The target was an anti-sigma factor antagonist from Alteromonadales.

Target sequence: MSLSNEKVNDSTIVINIDEQRFDAVTAPRFKQYFLDTVGAQSCNVVLDLSRVNFMDSSGLGVLISSLKHLNSQGAIVLVGIQSNVQALMTLTRMDRLFPQCANVEEALNLAVS

Starting minibinder: NSSESFGGKSEILEELRELFIEFLIDHFKYQGEEHKNKKDFIRYLKKLLKDYDDEDSEFVKILKIYISILEIL

The predicted pose of the binder on its target:
């Protein structure tokens, strides 16, 4: 209900998080949804975080483990990051691991083309 | 690699960030269960945390976050 996806093509999936928090409560639900959606294949995931106004180390840990699942050929592009989440990414230097775009359309132009 | 200290405090923070990134890159290569050196890395970071008196510093904040992330991985 709070998670949805759209398969754009064979190599790109958009996942939407319709939650305000990405923390110890919600991040495990995302991880299971991610695994079910992606399966064993490598792909580019566009993760829409535009509704998320809080993330902590639990959320980051789940993002990192999700990225590991994609192997070296896949990526997780973060979209719509709000200021608190951006501050966490910058503080921890996780912005080096997770490309960021303002919106899904921009992310799809990077991932598809 | 020539490393020189210019800003002092910000250079120590950057070294910690680079160490964490290097661990993550190695972690991504690890196929099995839990990364063998994860427990040792957590122990090292916890020792650094104990050695620092200034709990309000950005360095301590980053250490706590990194330890929490590693415990999830």
């Amino acid at each position: 209900m709070s998670l949805s996806n759209e398969k754009v093509n064979d190599s790109t999936i958009v996942i939407n998080i319709d939650e305000q928090r990405f923390d110890a409560v919600t991040a495990p639900r995302f991880k299971q949804y991610f695994l079910d959606t992606v399966g064993a294949q490598s792909c580019n995931v566009v993760l829409d975080l535009s509704r998320v106004n809080f993330m902590d180390s639990s959320g980051l840990g789940v993002l990192i483990s999700s990225l590991k699942h994609l192997n070296s050929q896949g990526a997780i592009v973060l979209v719509g990051i709000q200021s608190n989440v951006q501050a966490l990414m910058t503080l921890t230097r996780m912005d080096r691991l997770f490309p960021q775009c303002a919106n899904v359309e921009e992310a799809l132009n990077l991932a598809v083309s | 690699n020539s490393s020189e200290s210019f800003g002092g405090k910000s250079e120590i923070l950057e070294e910690l960030r680079e160490l964490f990134i290097e661990f993550l890159i190695d972690h991504f290569k690890y196929q099995g269960e839990e990364h063998k050196n994860k427990k040792d890395f957590i122990r090292y970071l916890k020792k650094l945390l104990k050695d620092y008196d200034d709990e309000d510093s950005e360095f301590v904040k980053i250490l706590k976050i990194y330890i929490s992330i590693l415990e999830i991985l």

None of these binders was made or tested, so every structure and every effect on binding is a prediction.

The first design carried R17Y and was predicted to bind more weakly than the start. Binder Arg17 had hydrogen-bonded to the backbone of target Leu91 and lain against target Arg93, despite their like charges. Tyrosine held no lasting contact, and the binder shifted, losing its salt bridges to target Arg93 and Arg96.

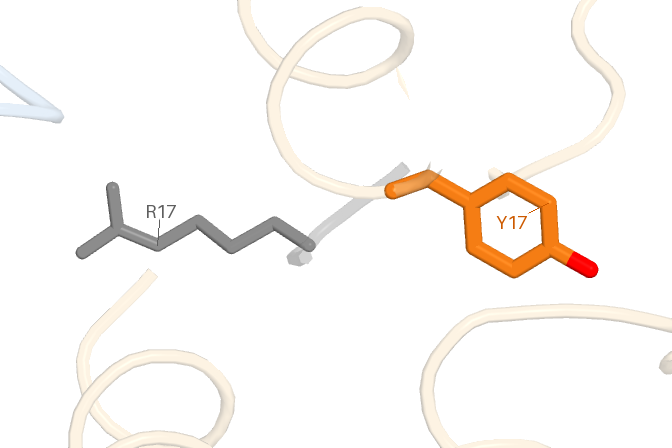
R17Y, with the old binder overlaid on the new pose, the old side chain gray and the new one orange; target residues, blue in these close-ups, are too distant to appear. The close-ups each come from a single predicted structure, whose polar contacts are dashed; the description keeps to bonds found in a majority of the models.

I65Y gave a far poorer predicted binder. On the binder's third helix, Ile65 had rested on target Thr92, whereas tyrosine also reached target Ser57, Leu88 and Leu91. The ring may have crowded this site, so touching more residues did not mean fitting better.

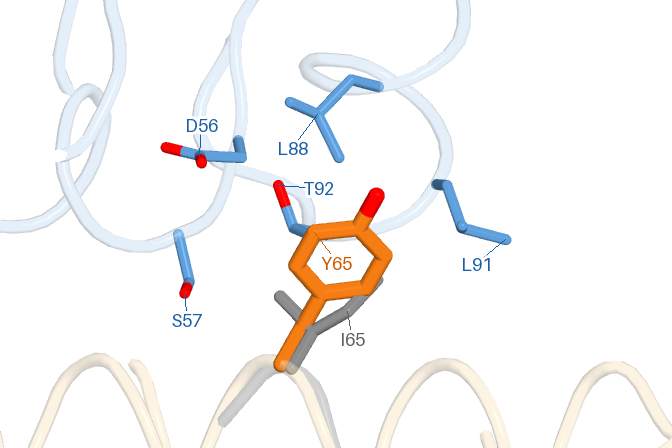
I65Y beside target Ser57, Leu88, Leu91 and Thr92.

With F28L, the design was predicted to bind more tightly and became the running best. Leucine at this first-helix position kept the contacts with target Leu67 and Lys68 but gave up target Ile64, while binder Leu24 gained target Leu97. The smaller side chain probably let the helix settle more comfortably against these hydrophobic residues.

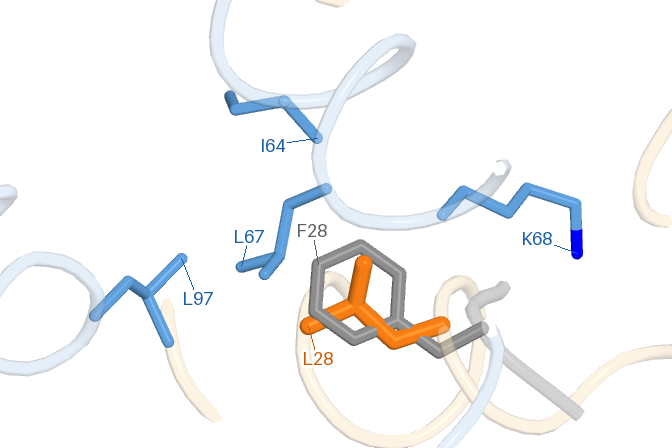
F28L among target Ile64, Leu67, Lys68 and Leu97.

L24V/L28F/I72S was a poorer predicted binder than the running best. Shortening binder Leu24 cost its contacts with target Ile64 and Met94, and serine at 72 only grazed target Gly61, where isoleucine had covered Ser58 as well. The design also undid F28L, so the blame could not be assigned to one swap.

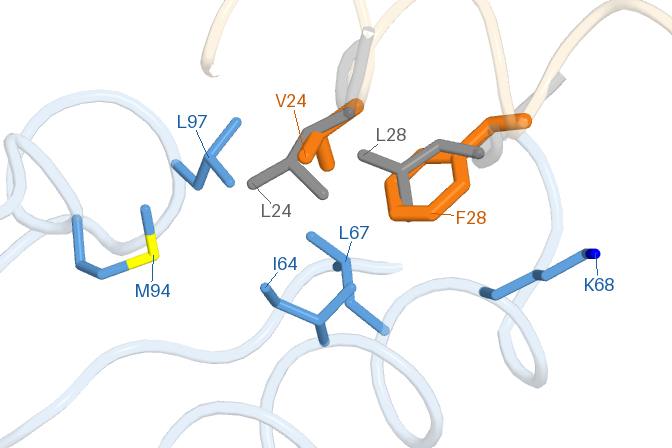
L28F and L24V with target Ile64, Leu67, Lys68, Met94 and Leu97.

Predicted binding was much weaker for E14M/I72F/L73K, which could not be placed reliably on the target. The swaps removed binder Glu14's salt bridge partner role with target Arg93, put a ring where Ile72 had met target Ser58 and Gly61, and charged the position that had touched target Ile64. Any of these could have mattered.

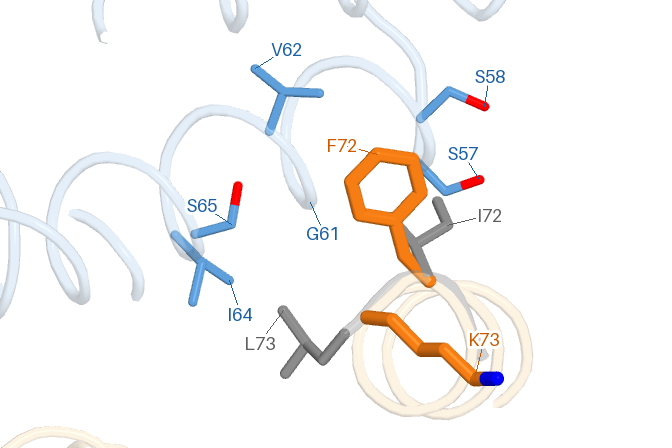
I72F and L73K near target Ser58, Gly61 and Ile64.

K61L/I69S/L73H was likewise a far poorer predicted binder, with an uncertain pose. Binder Lys61 had lain against target Leu91, Ile69 against target Ser57 and Leu60, and Leu73 against target Ile64. Making the latter two polar plausibly stripped away hydrophobic packing.

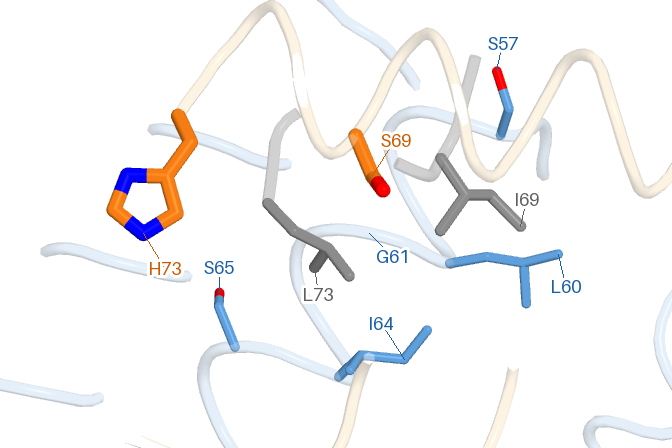
I69S and L73H, overlaid on the earlier pose, near target Ser57, Leu60 and Ile64.

R17D/I21W/L73R was predicted to bind much more weakly, again without a dependable pose. Binder Arg17 and Ile21 had both touched target Arg93. Aspartate might have been expected to attract that arginine, but any benefit was hidden in a design that also added a bulky tryptophan and a charge near target Ile64.

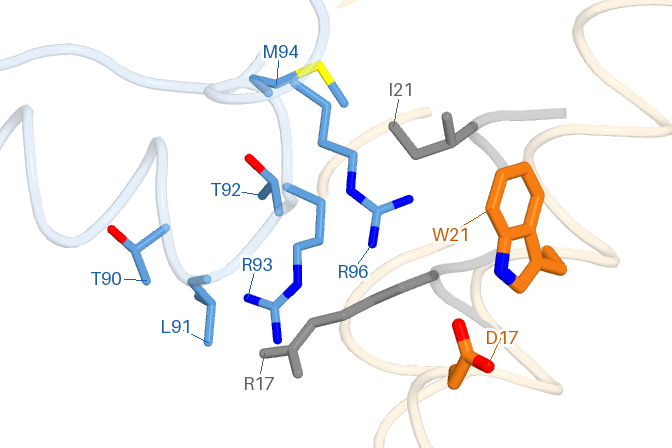
I21W and R17D, overlaid on the earlier pose, near target Leu91, Arg93 and Arg96.

R17I left predicted binding about the same, and was not kept. Isoleucine still leaned on target Arg93 but could not hydrogen-bond to the backbone of Leu91, and binder Ile21 lost touch with Arg93. The hydrogen bond thus seemed dispensable, or perhaps removing the repulsion between two arginines offset its loss.

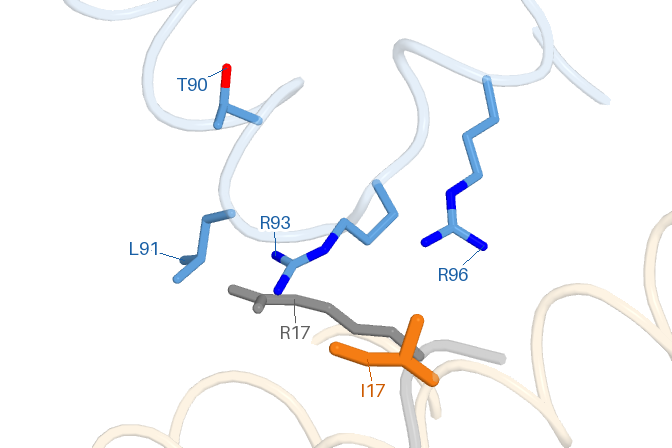
R17I beside target Leu91 and Arg93.

The design with I25Q/K61I/L73D was a far poorer predicted binder. Binder Asp73 formed a salt bridge with target Lys68, but the hydrophobic contact with Ile64 disappeared, as did the backbone hydrogen bonds from binder His27 and Tyr30 to Lys68. Position 61 let go of target Leu91, and position 25 stayed marginal. The new charge pair apparently could not make up for these losses.

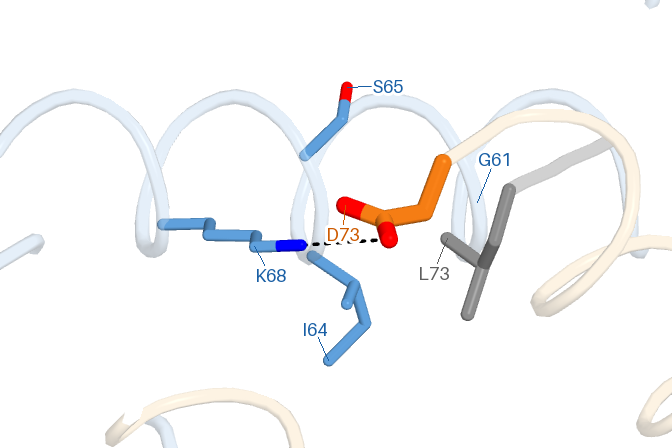
L73D with target Ile64, Ser65 and Lys68.

L28W was predicted to bind more weakly. Tryptophan touched target Ile64, Ser65 and Lys68 but left Leu67, while binder His27 lost target Lys68 and binder Leu24 lost target Leu97. Together with the phenylalanine result, this suggested that a large ring at 28 disturbs its neighbors' fit.

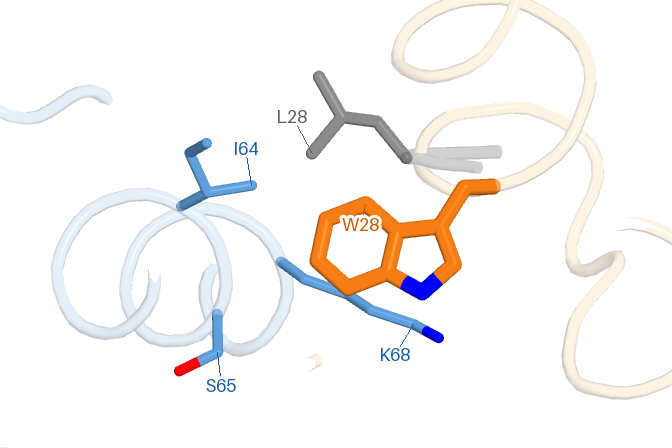
L28W, with the old binder overlaid on the new pose, beside target Ile64, Ser65 and Lys68.

For I25L/Y30L/L73R, predicted binding fell sharply. The binder's loop residue 30 no longer made its backbone hydrogen bond to target Lys68, and Arg73 merely brushed target Ser65 where leucine had rested on Ile64. Position 25 remained at the fringe of target Leu97.

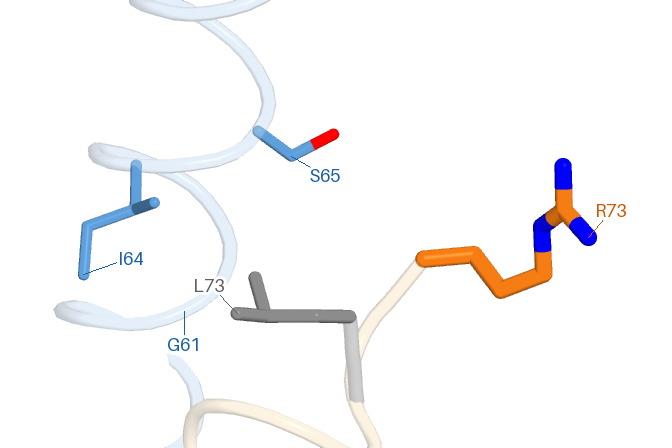
L73R near target Gly61, Ile64 and Ser65.

R17Q/E58L/L73I was a better predicted binder, and all three swaps joined F28L in the running best. Binder Gln17 kept the hydrogen bond to target Leu91 and the contact with Arg93, without the like charge. Binder Leu58 offered target Leu91 a nonpolar partner, and binder Ile73 covered target Gly61 as well as Ile64. Each could have helped, although none was tested alone, and the gain came despite binder Glu14 losing its salt bridge to target Arg93.

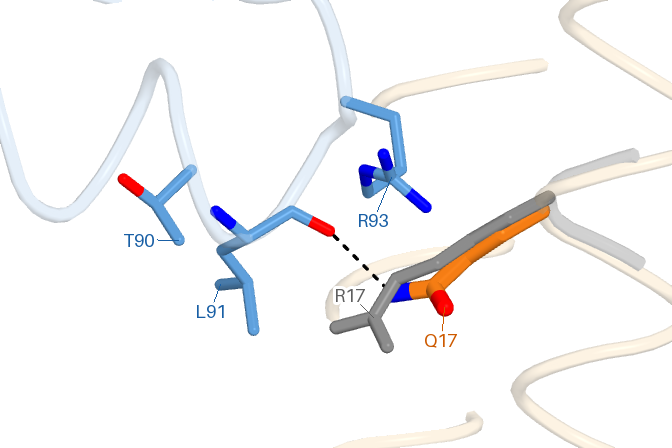
R17Q beside target Thr90, Leu91 and Arg93.

G8E/H27Y/I62V was predicted to bind about as tightly as the new running best, which stayed in place. Binder position 8 had no lasting target contact either way, and Val62 still met target Leu91. Binder Tyr27 added target Ile64 and retained the hydrogen bond to Lys68, which uses the backbone and so needs no particular side chain.

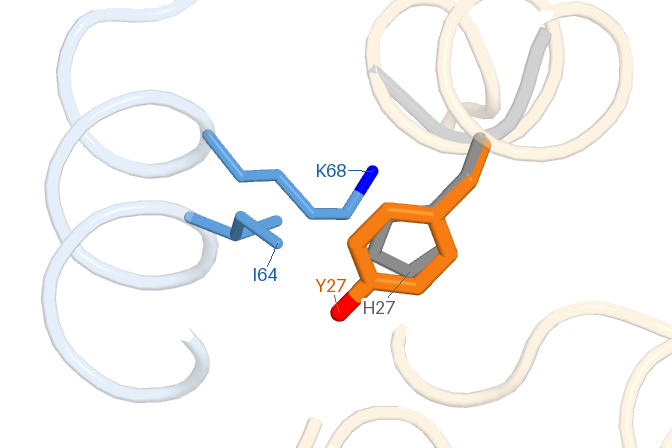
H27Y with target Ile64 and Lys68.

H27Y/Y30D/L58D also made little difference to predicted binding and was set aside. Binder Tyr27 and Asp30 both kept backbone hydrogen bonds to target Lys68, and binder Gln31 gained a hydrogen bond to target Asn71. Binder Asp58 hardly reached target Leu91, suggesting that leucine there was not essential, unless the other changes compensated.

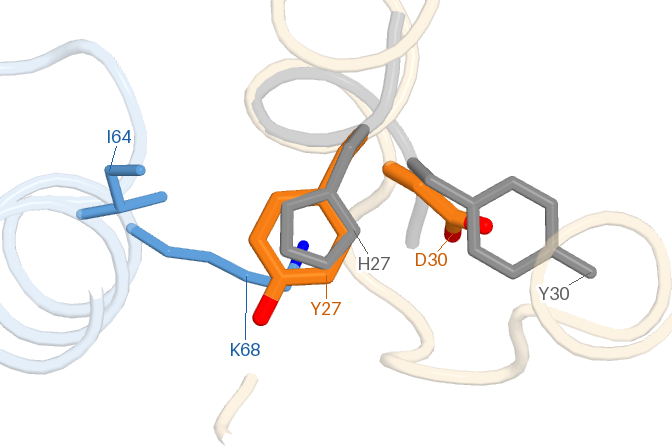
H27Y and Y30D near target Ile64 and Lys68.

H27F/I62M/I69E gave a far poorer predicted binder whose position on the target was unresolved. Binder His27 had met target Lys68, and Ile62 target Leu91. The likeliest culprit, though not isolated, was I69E, which put a charge where isoleucine had fitted against target Ser57 and Leu60.

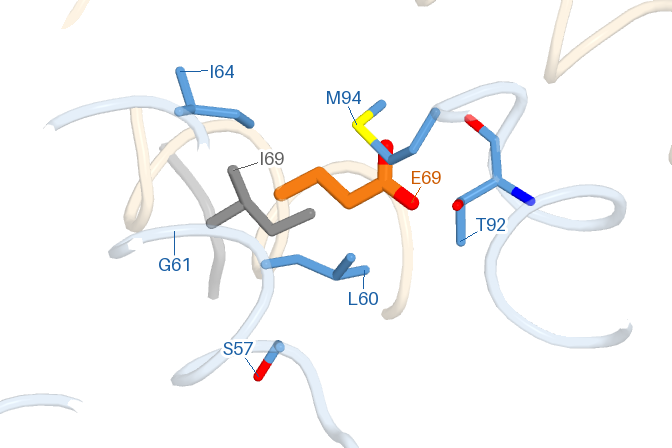
I69E, overlaid on the earlier pose, near target Ser57, Leu60 and Ile64.

Q17H/I21N/I25V was predicted to bind much more weakly. None of the three new side chains held on to the target, whereas the old ones had met Leu91, Arg93 and, faintly, Leu97. The binder moved, breaking its Glu18 salt bridge to target Arg96 and pulling its Leu24 away from target Ile64 and Met94.

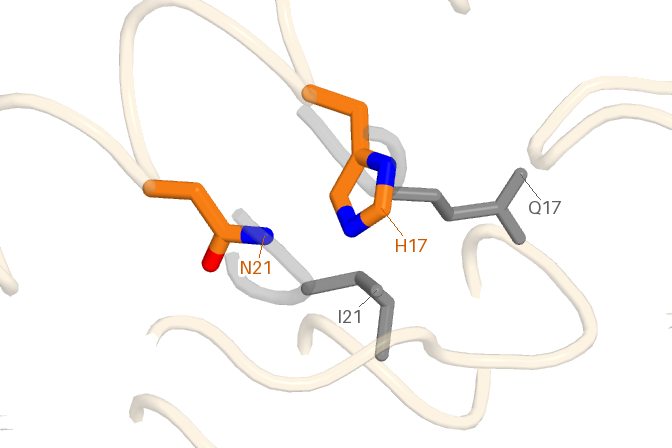
I21N and Q17H, with the old binder overlaid on the new pose and no target residue near enough to draw.

H27Y on its own was neither a better nor a poorer predicted binder, and was not adopted. Tyrosine again preserved the contacts with target Lys68 and reached target Ile64, but the extra contact brought no evident benefit.

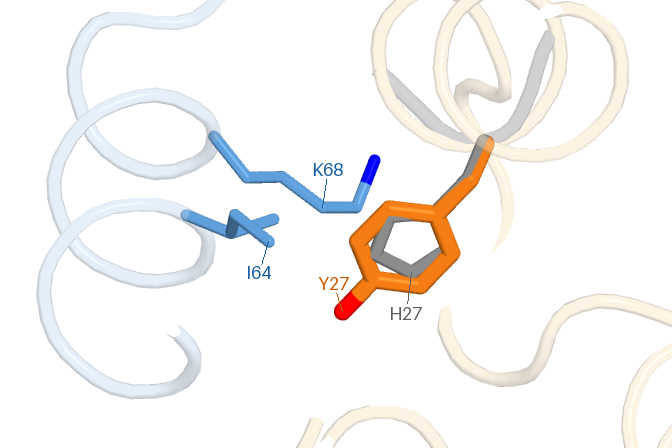
H27Y alone, beside target Ile64 and Lys68.

With I25Y, the design was predicted to bind far more weakly. Binder Ile25 had only skimmed target Leu97, so its own contacts did not explain the drop. The pose shifted, detaching binder Gln17 from target Leu91 and Arg93, and binder Glu18 from target Arg96. Ile25 may help hold the binder's first helix in place.

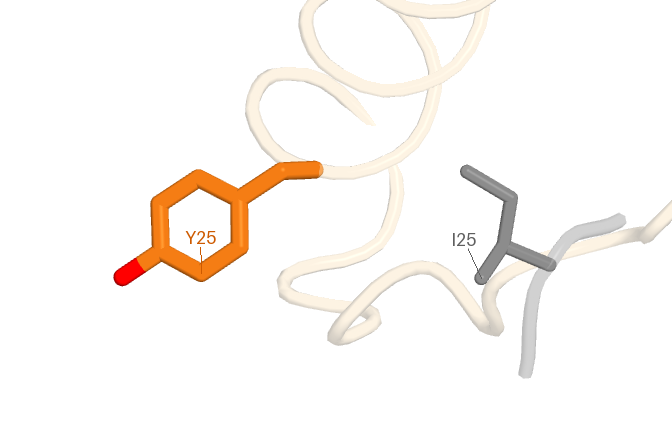
I25Y, with the old binder overlaid on the new pose and no target residue within drawing range.

The best design overall combined R17Q, F28L, E58L and L73I. It had a confidently modelled interface and was predicted to bind far more tightly than the start.

Final sequence: NSSESFGGKSEILEELQELFIEFLIDHLKYQGEEHKNKKDFIRYLKKLLKDYDDEDSLFVKILKIYISILEII

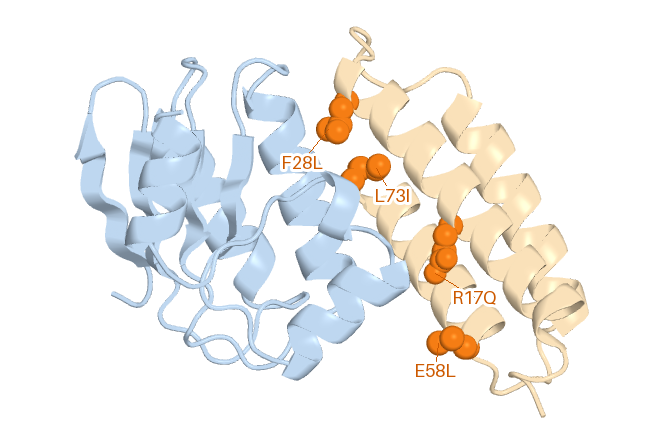
The final complex, with the target pale blue, the binder pale orange and the side chains that differ from the start as orange spheres.

For this target, the predictions favor medium-sized aliphatic side chains against its largely hydrophobic helical surface. On the binder's first helix, Leu24 and Leu28 covered target Ile64, Leu67, Met94 and Leu97, with Phe20 also on Met94. Toward the binder's other end, Leu58, Ile62 and Ile65 met target Leu91 and Thr92, and isoleucines at 69, 72 and 73 lined the target from Ser57 to Ile64.

Around this core, the favored design had neutral Gln17 beside target Arg93, Glu18 paired with target Arg96, and Tyr66 hydrogen-bonded to the backbone of target Thr92. Binder positions 27 and 30 bonded to target Lys68 through their backbones and tolerated some side-chain change.

The predictions argue against large rings at binder positions 17, 25, 28 and 65, and for keeping Ile25 despite its slight contact. Polar or charged residues at 69, 72 and 73 also look best avoided, although they appeared only alongside other swaps.